# Side-chain requirements of a minibinder against Neisseria shayeganii outer membrane lipoprotein A

The target is outer membrane lipoprotein A from Neisseria shayeganii, or possibly one domain of it. Its binding site is a surface of β-strands, rich in tyrosine, valine and glycine and bordered by loops.

Target sequence: MDQVQYRGTMYYHYHDNQPQTADVLATYRGSDKTLAMKIDGSGDNGVRTWYLGGFGNTVRRGSSNLSVPVSDNGKVSGTLWLDNTGGRDARLKPDGHFDGGFYGTQGEVLTGKASNEGGEKWEGVIGATAAQAKP

The starting design is a three-helix minibinder of 64 residues: DDDDDDERLIRLAEERLKPRIGKKVLAKVVRFFRRARKAPSKDNRDGAREIIKLFEDFFLDMAR

Every structure here is modelled, and every verdict on binding comes from a computed assessment of the interface, not from measurement. Each mutant is made from, and compared with, the best design so far, called the incumbent. Target residues are identified as such; all others belong to the binder.

## 1. F32S, A39M and F58N

Phe32 covers target Val109 and Gly127 to Thr129, while Ala39 grazes target Gly104 and Val109. Phe58 spans target Tyr11 to His13 and Glu123 to Val125. At first pass, the mutations seem to hurt predicted binding severely. No reliable complex emerges, plausibly because small polar side chains cannot replace rings lying across the strands.

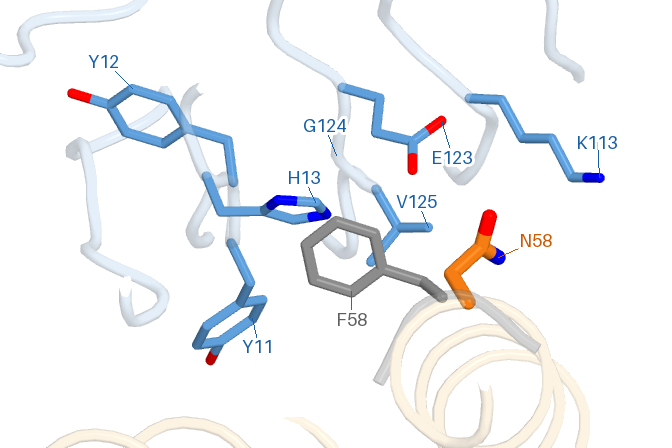
F58N is shown beside target Tyr11, His13 and Val125, with the old side chain gray, the new one orange and target residues blue. Each close-up shows one of several predicted models, with close polar atoms joined by dashes; the description keeps to bonds found in a majority of the models.

## 2. F55L and F58Y

Phe55 rests on target Tyr11, Val125 and Ile126, a helical turn from Phe58. The pair appears highly detrimental to predicted binding. The binder cannot be placed with confidence; either the lost ring at 55 or an awkwardly buried hydroxyl at 58 could be responsible.

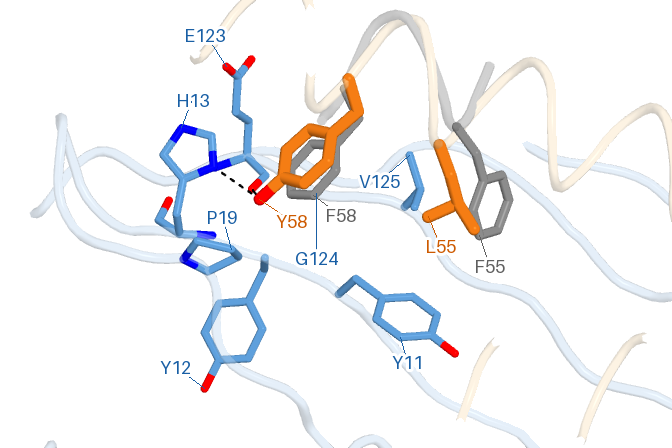
F58Y and F55L appear with target Tyr11, His13 and Val125.

## 3. R35L, F55L and M62Q

Besides Phe55, this mutant replaces Arg35, which hydrogen-bonds to target Thr129, and Met62, which touches target His13 and Pro19. It is predicted to be a far poorer binder than the incumbent. Its pose is uncertain, perhaps because a hydrogen bond and nonpolar surface are surrendered together.

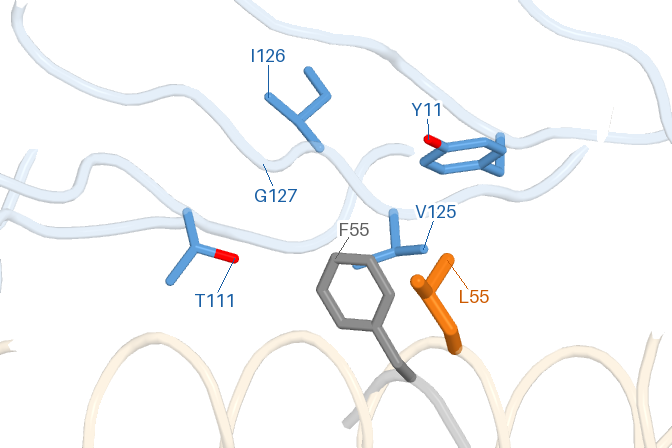
F55L is drawn with target Tyr11, Val125 and Ile126.

## 4. A36Y, L54Y and F58W

Ala36 meets target Val109, Leu54 meets target Gly112, Lys113 and Val125, and Phe58 shares that valine. In the model, these mutations seem to hurt binding badly. No convincing arrangement is found, and since every replacement is larger, crowding is a reasonable explanation.

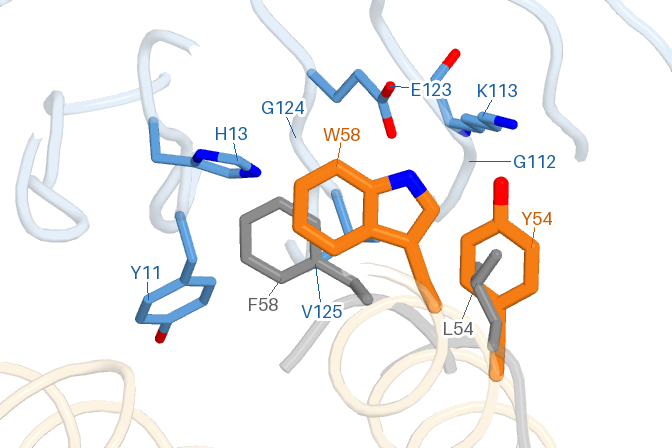
F58W and L54Y are shown with target Tyr11, Lys113 and Val125.

## 5. F32Y and F58L

Phe32 and Phe58 lie over target Gly127 and Gly124, respectively. Their replacement appears strongly detrimental to computed binding. There is no dependable pose. Strand glycines leave room for flat, nonpolar rings, a role that branched leucine or the more polar tyrosine may fill poorly.

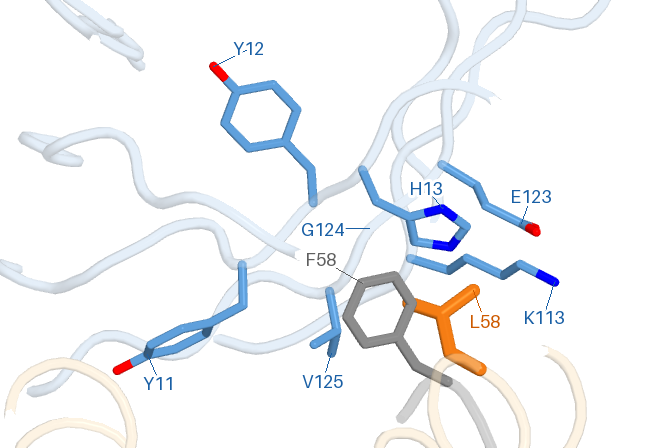
F58L appears beside target His13, Gly124 and Val125.

## 6. A39E, F55L and M62R

Ala39 skims target Val109, Phe55 contacts target Tyr11 and Val125, and Met62 leans on target His13 and Pro19. The mutant is expected to bind much more poorly than the incumbent. Its placement is unresolved. F55L is now common to three failures, which makes it suspect, although the new charges may contribute.

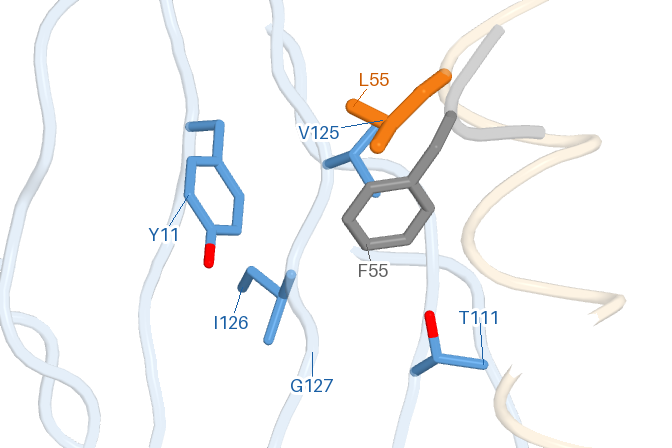
F55L is shown among target Tyr11, Thr111 and Val125.

## 7. K24R, V25I and K38R

In helix 2, Val25 touches target Tyr11, while neither lysine has a lasting contact. The mutations seem to help predicted binding, and this mutant becomes the incumbent. Ile25 keeps target Tyr11 and also reaches target Pro19 and Thr21. The arginines find no steady partner, so isoleucine's extra carbon is the likeliest contributor, though it is not tested alone.

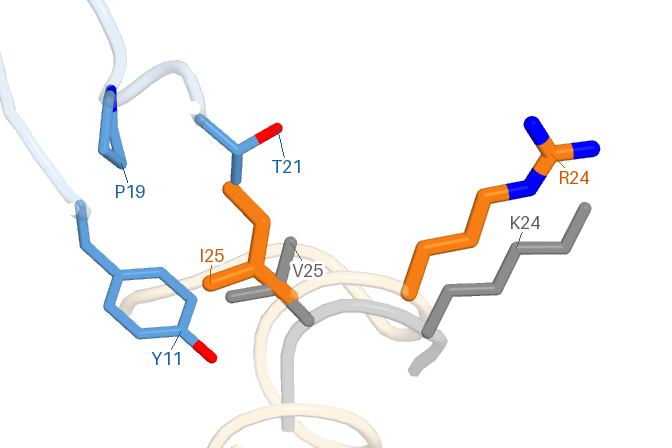
V25I and K24R appear with target Tyr11, Pro19 and Thr21.

## 8. A39L and P40I

At the end of helix 2, Ala39 now touches target Glu108, and the Pro40 backbone hydrogen-bonds to target Thr105. The pair appears beneficial to modelled binding and is carried forward. Leu39 adds target Thr129, while Ile40 trades the hydrogen bond for contact with target Gly104 and Val109. Broader nonpolar coverage may outweigh the losses, which include the bond from Glu50 to target Tyr103.

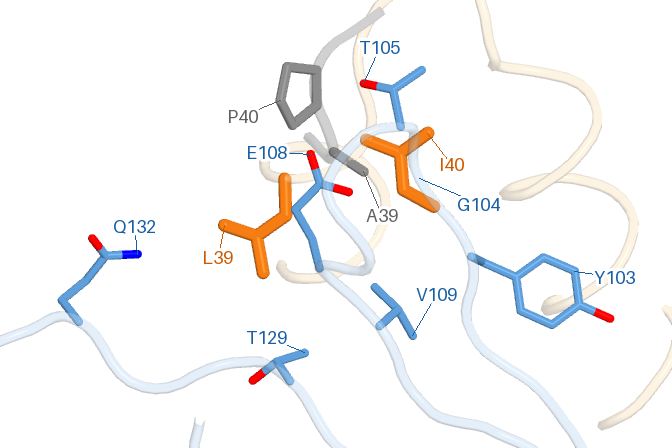
P40I and A39L are drawn with target Gly104, Glu108, Val109 and Thr129.

## 9. G47Q, D61S and M62I

Gly47 in helix 3 scarcely reaches target Tyr103, Asp61 has no stable partner, and Met62 touches target His13 and Pro19. The mutant is predicted to bind better than the incumbent and replaces it. Gln47 lies against target Tyr103 and hydrogen-bonds to the backbone of target Gly104, while Asn44 gains a bond to target Thr105. Ile62 keeps methionine's partners and Ser61 remains free, suggesting that the gain comes from engaging this target loop.

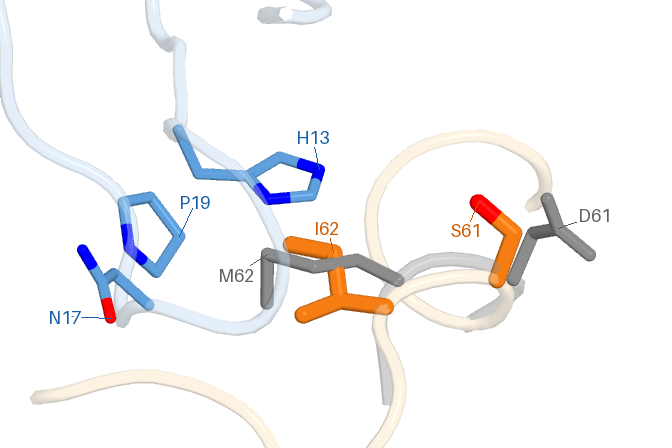
M62I and D61S are shown near target His13, Asn17 and Pro19.

## 10. N44L and F55H

Asn44 bonds to target Thr105, and Phe55 sits on target Tyr11, Val125 and Ile126. The pair seems neutral for predicted binding and is not retained. Leu44 touches target Gly104 and Thr105, and His55 preserves contact with target Tyr11 and Val125. A flat ring may be what position 55 needs, although Leu44 could be masking a cost.

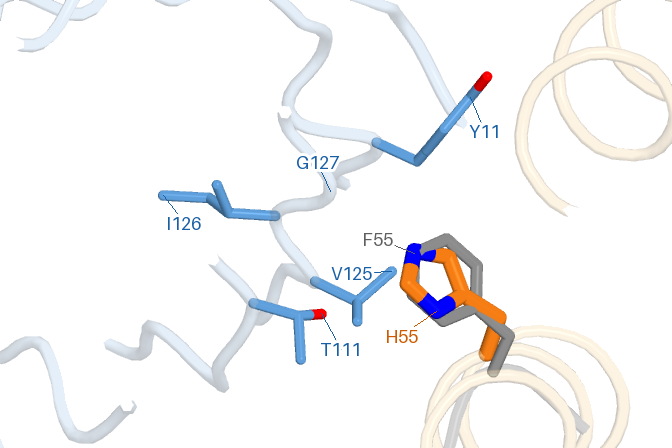
F55H appears with target Tyr11, Val125 and Ile126.

## 11. Q47G and F59Y

Gln47 engages target Tyr103 and Gly104, while Phe59 touches target Tyr11 and Pro19. The mutations appear very detrimental to computed binding. Gly47 loses the hydrogen bond, Tyr59 retains only target Pro19, and Asn44 releases target Thr105. Both ends of helix 3 seem to loosen, so neither mutation can be blamed alone.

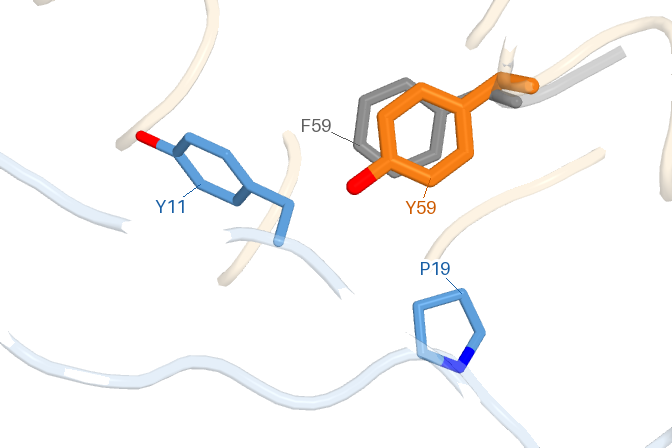
F59Y is drawn beside target Tyr11 and Pro19.

## 12. G22Y, F32N and Q47R

Gly22 has no regular contact, Phe32 covers the patch around target Gly127, and Gln47 bonds to target Gly104. The prediction is a much poorer binder than the incumbent. No trustworthy pose remains, consistent with a need for the ring at 32, although the other mutations may share the blame.

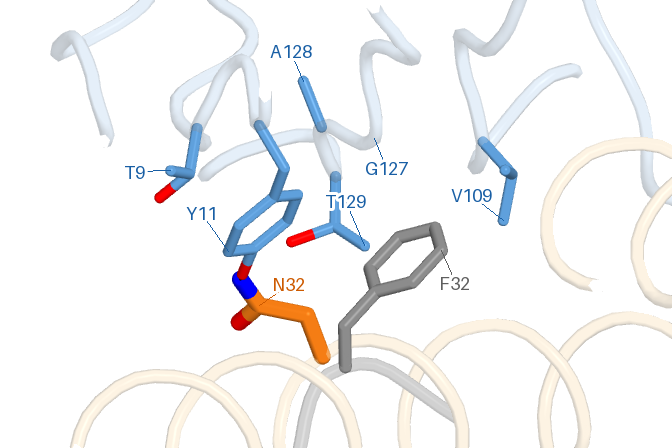
F32N is shown with target Val109, Gly127 and Thr129.

## 13. I21E and K28M

Ile21, in a loop, brushes target Gln18 and Pro19; Lys28 lies against target Thr9 and Tyr11. The pair seems to help modelled binding and gives a new incumbent. Met28 adds target Thr21, perhaps because an uncharged chain settles more easily on this surface. Glu21 makes little contact, but nearby the backbones of Arg16 and Lys18 now bond to target Gln18, and Leu17 meets target Pro19. These gains apparently offset contacts lost by Ile40, Asn44 and Leu54.

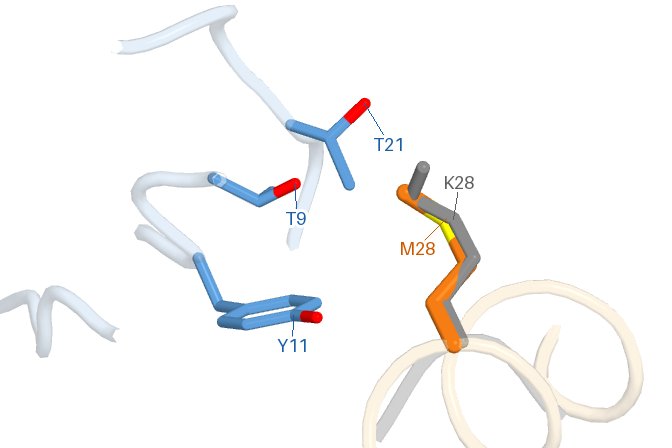
K28M appears with target Thr9, Tyr11 and Thr21.

## 14. N44L, A63P and R64Q

Of these loop residues, only Ala63 has a steady partner, target Asp16. The mutations appear inconsequential for predicted binding, and the incumbent stands. Pro63 keeps that contact, Leu44 touches target Gly104 and Gln64 stays free, suggesting a tolerant periphery.

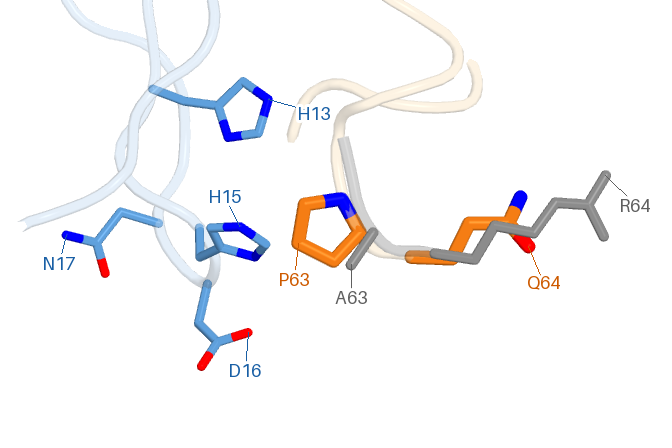
A63P and R64Q are drawn near target His13, Asp16 and Asn17.

## 15. R24A, F32T and Q47F

Arg24 just reaches target Thr21, Phe32 overlies target Val109 and Gly127, and Gln47 holds target Tyr103 and Gly104. The mutant is expected to bind far less well than the incumbent. It has no reliable pose; plausibly threonine covers too little of the strand, and phenylalanine cannot supply glutamine's hydrogen bond.

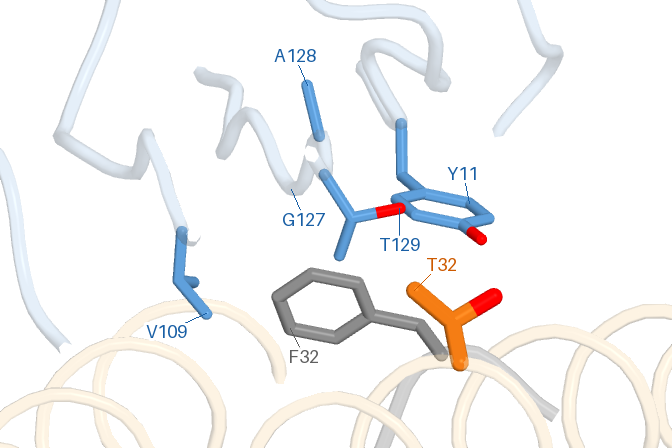
F32T, laid onto the earlier design's pose, is shown with target Val109, Gly127 and Thr129.

## 16. D1N and L12R

Neither Asp1 at the terminus nor Leu12 in helix 1 consistently touches the target. The pair seems to hurt predicted binding. The replacements also lack steady contacts, yet the interface shifts, with Met28 and Phe32 losing partners while others gain them. The contacts offer no direct explanation.

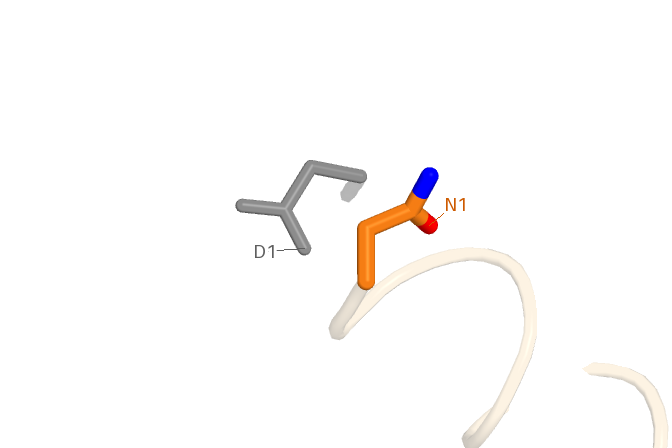
D1N is shown with the old binder laid onto the new pose and no target residue close enough to draw.

## 17. M28Q and I51S

Met28 contacts target Thr9, Tyr11 and Thr21, and Ile51 contacts target Tyr103 and Thr111. These polar substitutions appear severely detrimental to modelled binding. Gln28 keeps only target Tyr11, while Ser51 hydrogen-bonds to target Thr111 but loses target Tyr103. The new bond probably cannot repay the lost nonpolar packing.

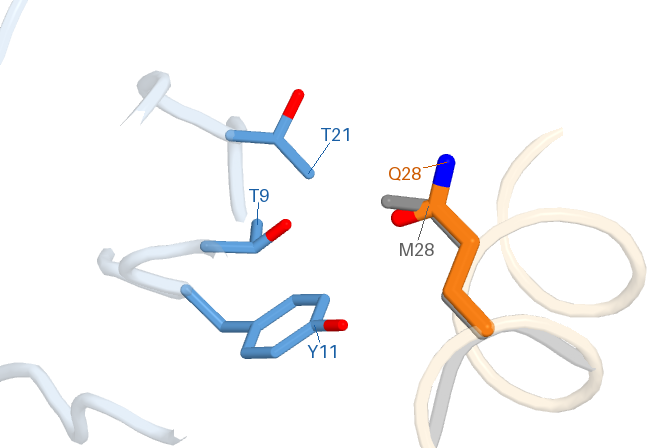
M28Q is drawn with target Thr9, Tyr11 and Thr21.

## 18. I25F and F55I

Ile25 touches target Tyr11, Pro19 and Thr21, and Phe55 touches target Tyr11 and Val125. The mutant is computed to be a far weaker binder than the incumbent. Phe25 keeps the same partners, whereas Ile55 has no steady contact. This again suggests that a branched side chain cannot replace the ring at 55, though crowding at 25 remains possible.

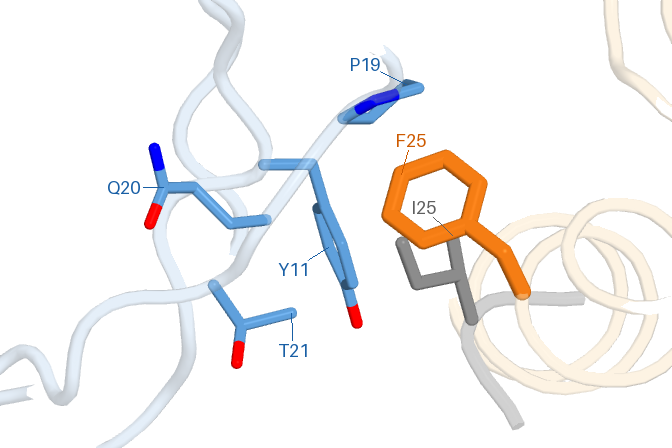
I25F appears beside target Tyr11, Pro19 and Thr21.

## 19. L54K and I62A

Leu54 rests on target Gly112, and Ile62 on target His13 and Pro19. The mutations seem to hurt predicted binding greatly. Lys54 extends to target Thr111 and Lys113, and Asp57 forms a salt bridge with the latter, but Ala62 loses target His13. Neighbouring positive charges and reduced nonpolar cover may cost more than the new contacts provide.

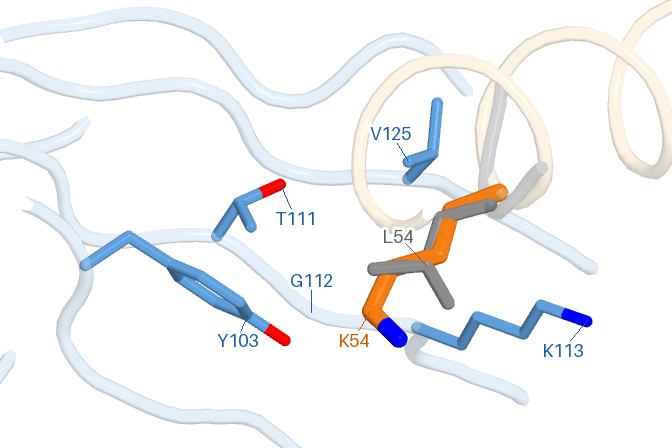
L54K is shown with target Thr111, Gly112 and Lys113.

## The resulting design

The best design overall is mutant 13, predicted to bind far better than the start. It carries I21E, K24R, V25I, K28M, K38R, A39L, P40I, G47Q, D61S and M62I.

Final sequence: DDDDDDERLIRLAEERLKPREGKRILAMVVRFFRRARRLISKDNRDQAREIIKLFEDFFLSIAR

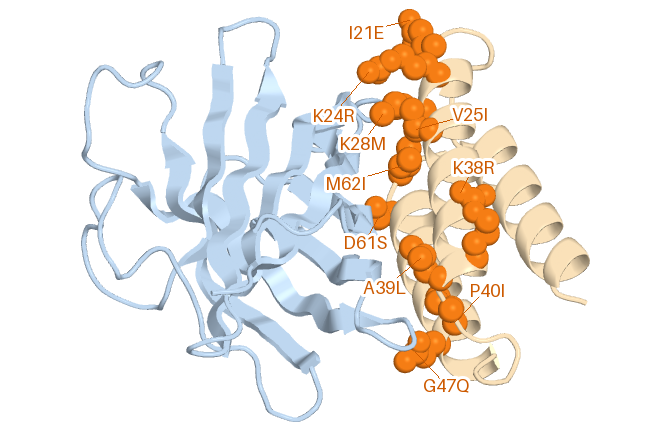
The final complex is shown with the target pale blue, the binder pale orange and side chains that differ from the start as orange spheres.

## What the target asks of a binder

The predictions favor flat rings across the target's strands: Phe32 over target Gly127, Phe58 over target Gly124, and phenylalanine, or possibly histidine, at 55 against target Tyr11 and Val125. Around them, they favor medium-sized nonpolar side chains, namely Ile25, Met28, Leu39, Ile51, Leu54 and Ile62, with a small alanine at 36. Polar groups suit the rim, where Gln47 bonds to the backbone of target Gly104, Arg35 bonds to target Thr129, and Glu50 pairs with target Lys75.

Because the mutations come in groups, these preferences remain inferences. With that caution, the predictions argue against replacing Phe32 or Phe58, even with other aromatics, against leucine or isoleucine at 55, and against trading the surrounding nonpolar side chains for small, polar or charged ones, even when a new hydrogen bond or salt bridge results.